Changes to an Antibody Fv Against a DUF7662 Domain-Containing Protein

The target is a DUF7662 domain-containing protein from Phenylobacterium, a family whose function is unknown.

Target sequence: MGKYDPLRAYLRRKRGEPVELSFDDLERILHALLPKGAQHHDWWSNDVADDAKTVQHHAWLDAGYEATLLPGERVSFRRRSPPA

The binder is an antibody Fv, a heavy-chain variable domain paired with a light-chain one. Residues are numbered sequentially along each chain, not by an antibody scheme.

Starting design: VH: QVQLVQSGAEVKKPGSSVKVSCKASGGNFKFEYFSWVRQAPGQGLEWMGWILMVLGTTNYAQKFQGRVIITADESSNTAYMELNSLKSEDTAVYYCAKHFFVKSYGRGGTHTDFIDIWGQGTMVTVSS VL: DIVLTQTPLSLPVSLGDQASISCRSSQSLQDSDGNNALHWYLQKPGQSPKLLIYKASDRASGVPDRFSGSGSGTDFTLKISRVEAEDLGVYFCSQSFDVNNITFGAGTKLELK

All structures and binding effects described here were computed; none was measured.

In the starting model, the heavy chain did most of the work, against target helices and the loop at His31, Ala32 and Leu33. In CDR-H1, heavy-chain Lys30 hydrogen-bonded to target Tyr10 and sat near target Lys14, a like charge. Phe31 lay among target Tyr10, Leu21, Asp25, Arg28 and Ile29, Glu32 formed a salt bridge with Arg28, and Tyr33 reached Arg28 and His31. In CDR-H2, Trp50 met His31, while Val54 and Leu55 covered the helix around Tyr10. In CDR-H3, Lys103 formed salt bridges with target Asp24 and Glu27, Phe101 and His111 rested on Leu33, and Asp113 hydrogen-bonded to His31. The light chain contributed Val99, also against His31.

Each variant below was compared with the baseline, the best design so far. A variant replaced the baseline only if its predicted binding was better.

1. The first change was H111F, in heavy-chain CDR-H3. The original histidine rested on target Leu33. Introducing H111F was predicted to raise the binder's affinity for the target, and the variant became the new baseline. Phe111 packed against His31 and Ala32 as well as Leu33. A likely reason is that a greasy aromatic ring suits this largely nonpolar patch better than the more polar histidine.

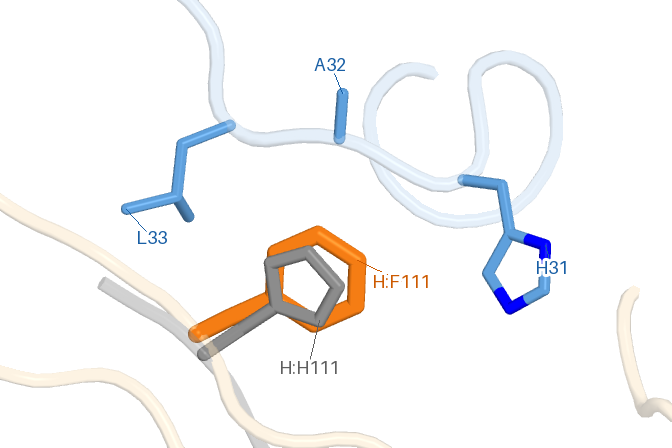
Close-up of heavy-chain H111F, with the old side chain in gray, the new one in orange and target His31, Ala32 and Leu33 in blue. These views use one predicted model apiece and draw its polar contacts as dashes; the text goes by what most predictions agree on, which may be fewer bonds.

2. The next change was Y33T, in heavy-chain CDR-H1. The tyrosine side chain hydrogen-bonded to the backbone of target Arg28 and packed against His31. Given Y33T, the model expected binding that was greatly diminished, so the baseline stayed. Thr33 only grazed His31, and the hydrogen bond was gone. Threonine is probably too small to replace what tyrosine did here.

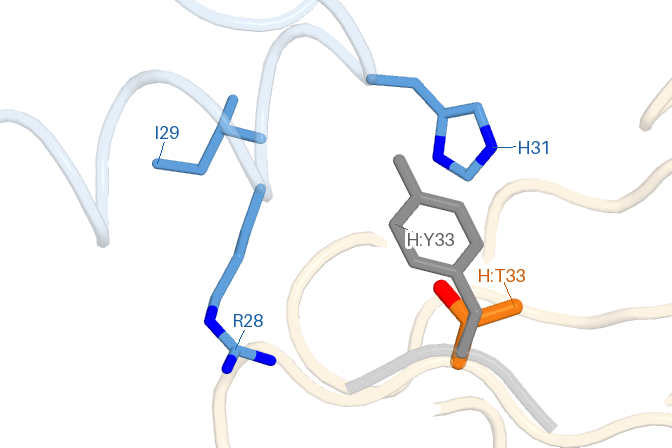
Close-up of heavy-chain Y33T, with target Arg28, Ile29 and His31.

3. This variant carried G109S, in heavy-chain CDR-H3. The glycine had only a marginal contact with target Leu33. After G109S, the binder was predicted to bind about as before, and the baseline was kept. Ser109 touched Leu33 just as lightly. The added hydroxyl seems to have found nothing to do at the edge of the interface.

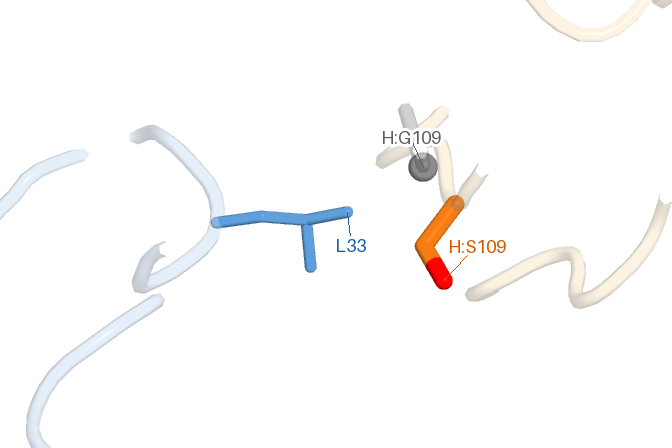
Close-up of heavy-chain G109S, with target Leu33.

4. The change here was F111G, at the CDR-H3 position now holding phenylalanine. Phe111 packed against target His31, Ala32 and Leu33. Introducing F111G was predicted to lower affinity for the target by a wide margin, and the baseline stayed. Gly111 kept only a faint contact with Leu33, and although Phe101 moved onto Leu33, that did not make up the loss. Glycine has no side chain with which to cover this patch, which probably explains the drop.

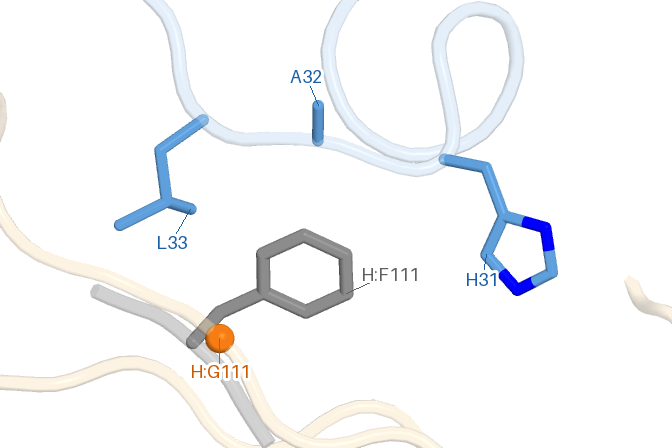
Close-up of heavy-chain F111G, with target His31, Ala32 and Leu33.

5. Next came G56E, in heavy-chain CDR-H2. The glycine just reached target Arg13. Given G56E, the model expected binding that was essentially unaltered, so the baseline was retained. Glu56 held no steady contact with the target despite the opposite charge of nearby Arg13. Elsewhere, the backbone hydrogen bond from Leu55 to Arg13 disappeared, while Phe111 gained packing against Glu27. These shifts may have offset each other.

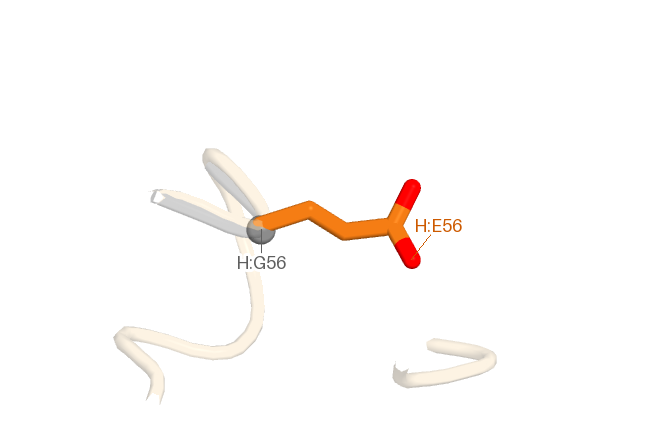
Close-up of heavy-chain G56E, where no target residue is close enough to be drawn.

6. This variant combined K30F in CDR-H1 with K103H and D113L in CDR-H3, all in the heavy chain. Lys30 hydrogen-bonded to target Tyr10 near the like-charged Lys14, Lys103 formed salt bridges with Asp24 and Glu27 and packed against Leu33, and Asp113 hydrogen-bonded to His31. After K30F, K103H and D113L, the binder was predicted to bind far more loosely, and the baseline stayed. The model could not place the new side chains reliably, so their contacts are unknown. Losing the full positive charge of Lys103 opposite two acidic residues may have hurt, but the changes were made together and the blame cannot be divided.

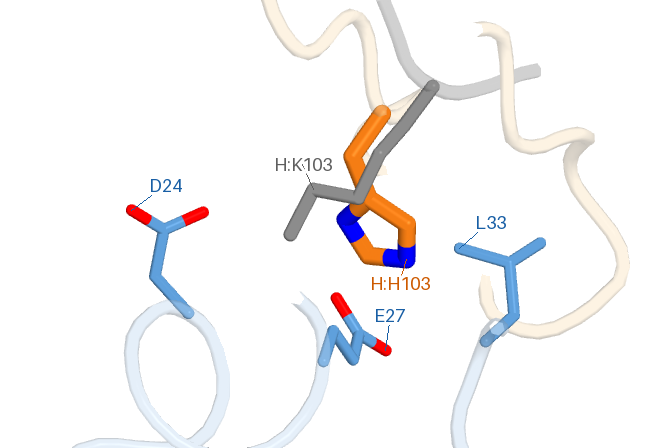
Close-up of heavy-chain K103H, with target Asp24, Glu27 and Leu33.

7. The change was W50F, in heavy-chain CDR-H2. The tryptophan packed against target His31. Introducing W50F was predicted to leave affinity for the target about where it was, and the baseline was kept. Phe50 still packed against His31, although Leu55 lost its backbone hydrogen bond to Arg13. One aromatic side chain apparently stood in for another.

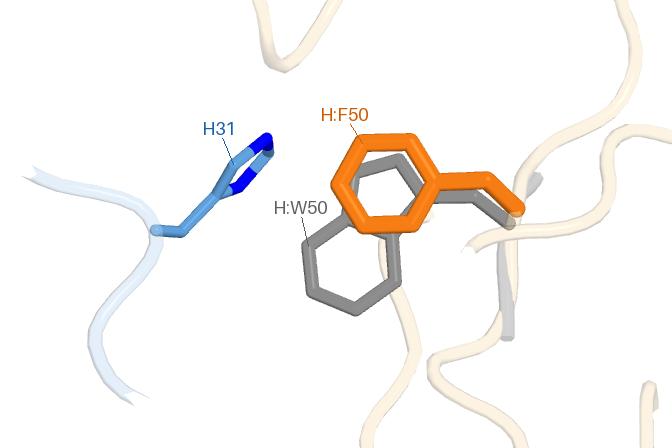
Close-up of heavy-chain W50F, with target His31.

8. This variant carried V54L, in heavy-chain CDR-H2. Val54 packed against target Tyr10 and made a backbone hydrogen bond to Arg13. Given V54L, the model expected diminished binding, so the baseline stayed. Leu54 kept both contacts, but the hydrogen bond from Lys30 to Tyr10 was lost. The bulkier side chain may have disturbed its surroundings.

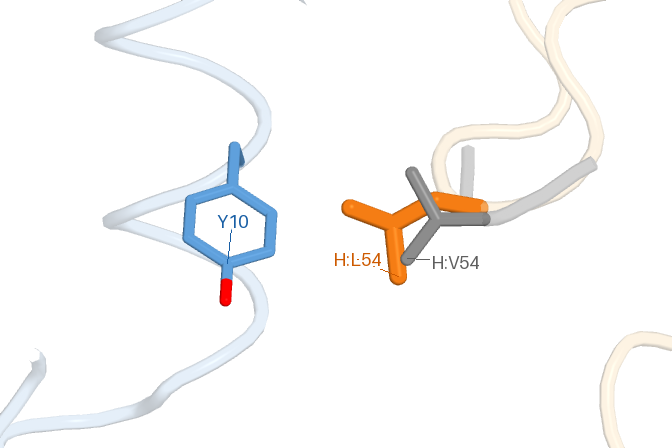
Close-up of heavy-chain V54L, with target Tyr10.

9. The change was G109N, returning to the CDR-H3 glycine that only skimmed target Leu33. After G109N, the binder was predicted to bind much as before, and the baseline was kept. Asn109 made the same slight contact. A larger polar side chain evidently found no new partner in the model.

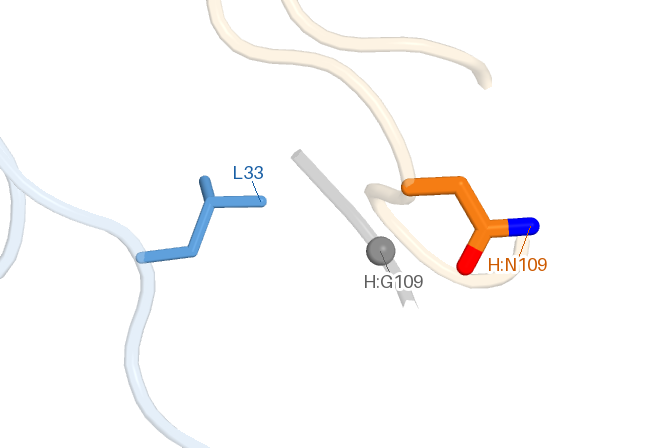
Close-up of heavy-chain G109N, with target Leu33.

10. Next was F31I, in heavy-chain CDR-H1. Phe31 packed against target Tyr10, Leu21, Asp25, Arg28 and Ile29. Introducing F31I was predicted to lower affinity for the target, so the baseline stayed. Ile31 kept Asp25, Arg28 and Ile29 but no longer reached Tyr10 or Leu21. Tyr33 gained packing against Arg28, while hydrogen bonds from Lys30 to Tyr10 and from the Leu55 backbone to Arg13 were lost. Isoleucine is greasy too, but it is smaller and lacks the aromatic ring, which likely left the site less well filled.

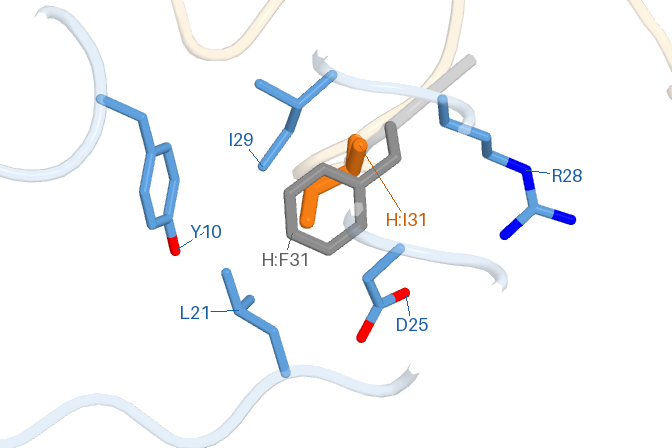
Close-up of heavy-chain F31I, with target Tyr10, Leu21, Asp25, Arg28 and Ile29.

11. This variant joined Y33R in CDR-H1 to V102L and T110S in CDR-H3, all in the heavy chain. Tyr33 hydrogen-bonded to the backbone of target Arg28 and packed against His31, Val102 had no steady contact, and Thr110 lightly met Leu33. Given Y33R, V102L and T110S, the model expected binding that was roughly unchanged, and the baseline was kept. Arg33 held the hydrogen bond to the Arg28 backbone, packed against His31 and added a hydrogen bond to it. Leu102 and Ser110 behaved like their predecessors, and Asp113 also packed against His31. Arginine is long and polar enough to plausibly cover for tyrosine, though the combination does not test it alone.

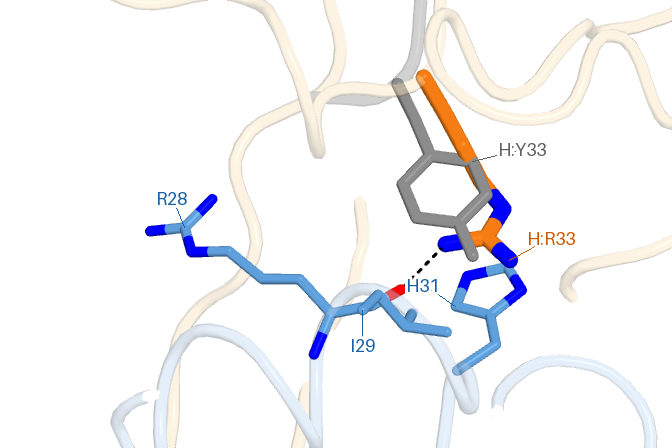
Close-up of heavy-chain Y33R, with target Arg28, Ile29 and His31.

12. The change was R107E, in heavy-chain CDR-H3. Arg107 came only marginally into contact with target Lys36. After R107E, the binder was predicted to bind about as tightly as before, so the baseline stayed. Glu107 touched Lys36 no more firmly, while Tyr105 gained packing against Leu33. Reversing the charge probably mattered little because the contact was so slight.

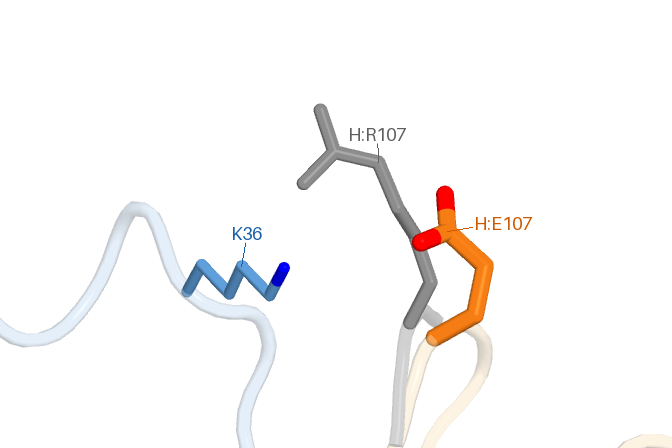
Close-up of heavy-chain R107E, with target Lys36.

13. This variant placed F31R in heavy-chain CDR-H1, where Phe31 packed against target Tyr10, Leu21, Asp25, Arg28 and Ile29. Introducing F31R was predicted to lower affinity for the target severely, and the baseline stayed. The model gave no reliable placement for Arg31, so its contacts cannot be described. A charged side chain is probably a poor substitute for a greasy aromatic one among Tyr10, Leu21 and Ile29.

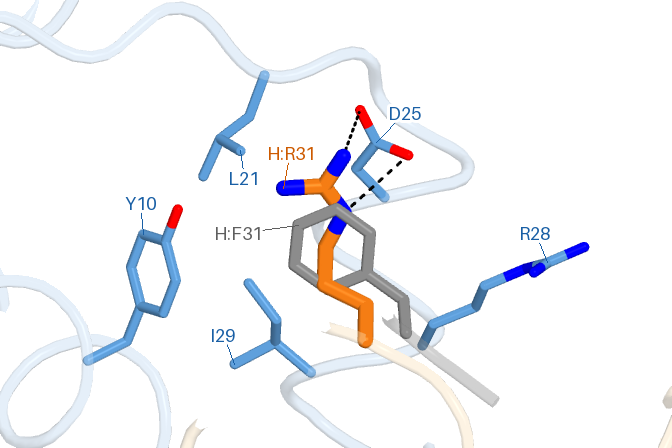
Close-up of heavy-chain F31R, with target Tyr10, Leu21, Asp25, Arg28 and Ile29.

14. Next came K30E, in heavy-chain CDR-H1. Lys30 hydrogen-bonded to target Tyr10 but sat close to Lys14, which carries the same charge. Given K30E, the model expected improved binding, and this variant became the new baseline. Glu30 kept a hydrogen bond to Tyr10 and formed a salt bridge with Lys14, while the backbone hydrogen bond from Leu55 to Arg13 was lost. Replacing a repulsion with an attraction is the likely reason.

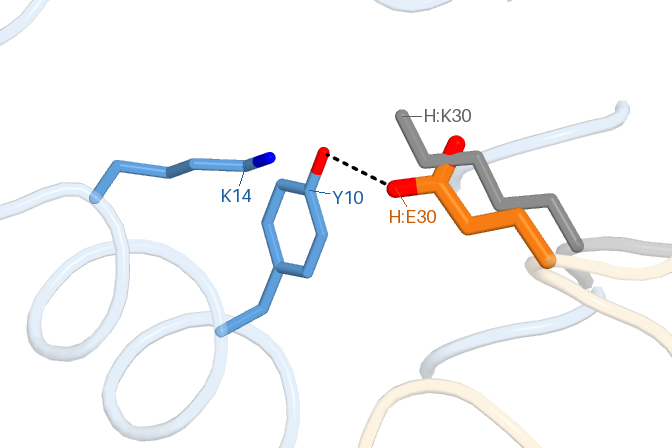
Close-up of heavy-chain K30E, with target Tyr10 and Lys14.

15. The change was V54Y, in heavy-chain CDR-H2. Val54 packed against target Tyr10 and made a backbone hydrogen bond to Arg13. After V54Y, the binder was predicted to bind more loosely, so the baseline stayed. Tyr54 kept the backbone hydrogen bond but lost the packing against Tyr10. As with leucine, the larger side chain appears to fit less well than valine.

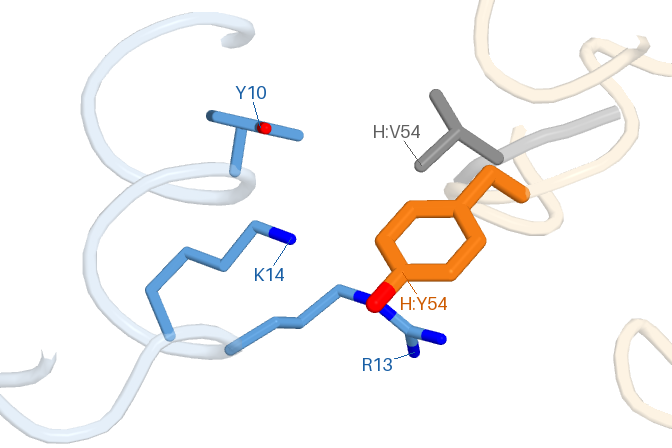
Close-up of heavy-chain V54Y, with target Tyr10, Arg13 and Lys14.

16. This variant carried D113S, in heavy-chain CDR-H3. Asp113 hydrogen-bonded to target His31. Introducing D113S was predicted to keep affinity for the target nearly the same, and the baseline was retained. Ser113 had only a weak contact with His31, and Phe101 lost its packing there, while Phe111 gained packing against Glu27. That gain may have balanced the losses.

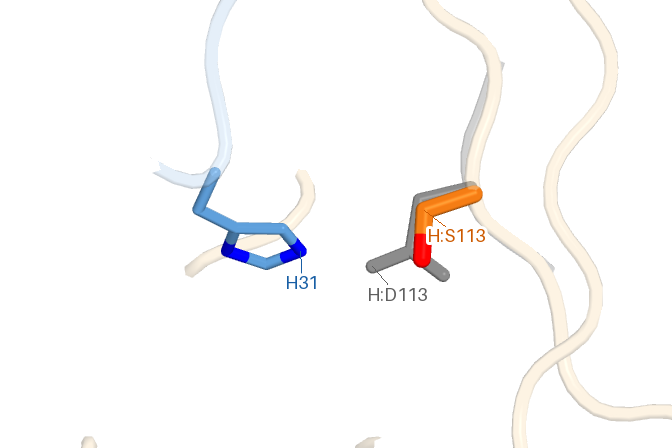
Close-up of heavy-chain D113S, with target His31.

17. Here D113S returned together with R107K and F114L, all in heavy-chain CDR-H3. Asp113 hydrogen-bonded to target His31, Arg107 grazed Lys36, and Phe114 had no steady contact. Given R107K, D113S and F114L, the model expected improved binding, and the variant became the new baseline. Lys107 made a backbone hydrogen bond to Lys36, Ser113 hydrogen-bonded to His31 and packed against it, and Leu114 still had no steady contact. Tyr105, itself unchanged, now hydrogen-bonded to Glu27 and packed against Glu27 and Leu33. Since D113S alone had made little difference, the gain probably came from the other changes or from the combination; which one is unresolved.

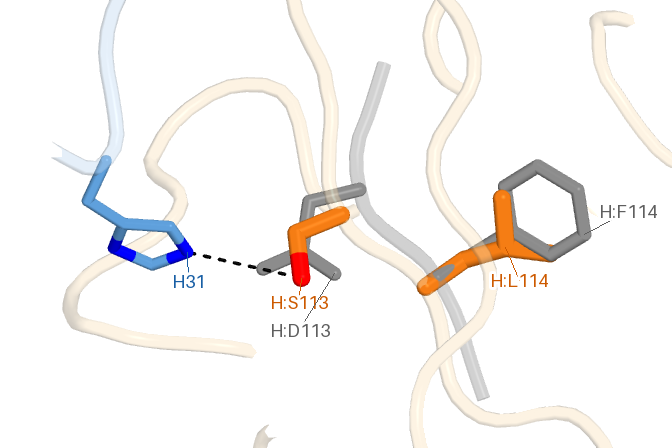
Close-up of heavy-chain D113S and F114L, with target His31.

18. This variant combined K107H, F111Q and S113F, again in heavy-chain CDR-H3. Lys107 made a backbone hydrogen bond to target Lys36, Phe111 packed against Glu27, His31, Ala32 and Leu33, and Ser113 hydrogen-bonded to His31 and packed against it. After K107H, F111Q and S113F, the binder was predicted to bind much more loosely, and the baseline stayed. His107 had no steady contact. Gln111 hydrogen-bonded to the Ala32 backbone but packed only against Ala32 and Leu33, and Phe113 packed against His31 without the hydrogen bond. Tyr105 lost its contacts with Glu27 and Leu33. Polar glutamine may suit the nonpolar patch poorly, but the three effects cannot be separated.

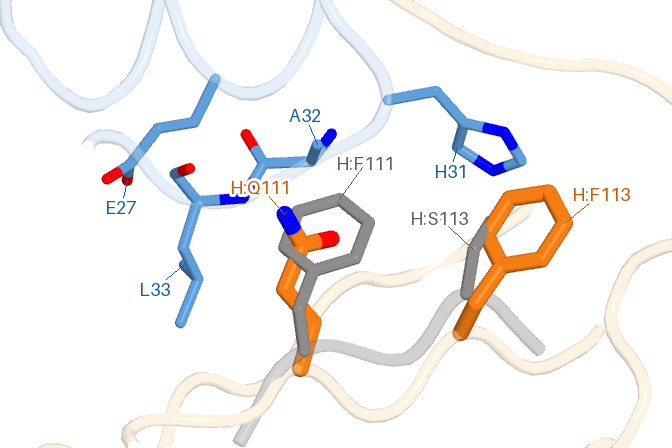
Close-up of heavy-chain F111Q and S113F, with target Glu27, His31, Ala32 and Leu33.

The best design overall was therefore the variant from paragraph 17, which carries H111F, K30E, R107K, D113S and F114L in the heavy chain. Its predicted binding was far better than that of the starting design.

Final design: VH: QVQLVQSGAEVKKPGSSVKVSCKASGGNFEFEYFSWVRQAPGQGLEWMGWILMVLGTTNYAQKFQGRVIITADESSNTAYMELNSLKSEDTAVYYCAKHFFVKSYGKGGTFTSLIDIWGQGTMVTVSS VL: DIVLTQTPLSLPVSLGDQASISCRSSQSLQDSDGNNALHWYLQKPGQSPKLLIYKASDRASGVPDRFSGSGSGTDFTLKISRVEAEDLGVYFCSQSFDVNNITFGAGTKLELK

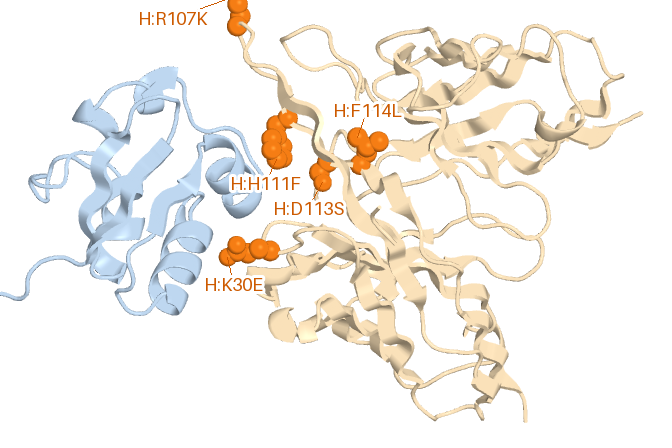
The whole final complex, with the target in pale blue, the binder in pale orange and the side chains that differ from the start as orange spheres.

What does this target want from a binder? The predictions favor a large aromatic side chain at heavy-chain position 31, among target Tyr10, Leu21 and Ile29; isoleucine was worse there and arginine much worse. They favor phenylalanine at 111, over the His31 to Leu33 loop, where glycine was costly and glutamine appeared only in a poor combination. At 30, a negative charge facing target Lys14 is preferred to a positive one.

Position 33 needs a side chain that can reach both the Arg28 backbone and His31. Tyrosine did so, arginine seemed able to within a combination, and threonine fell short. Position 54 favors compact valine over leucine or tyrosine, while position 50 accepted either tryptophan or phenylalanine against His31. Keeping Lys103 opposite Asp24 and Glu27 is sensible on charge grounds, but it was never tested alone. The same caution applies to Lys107 and Leu114, whose benefit was seen only in combination. Glu32 and Leu55 were never changed, so their contacts suggest importance without proving it.

Positions 56 and 109 tolerated the substitutions tried and offered little to gain. The main things to avoid are charge in the greasy pocket around position 31, loss of the aromatic ring at 111, extra bulk at 54, and a positive charge facing Lys14.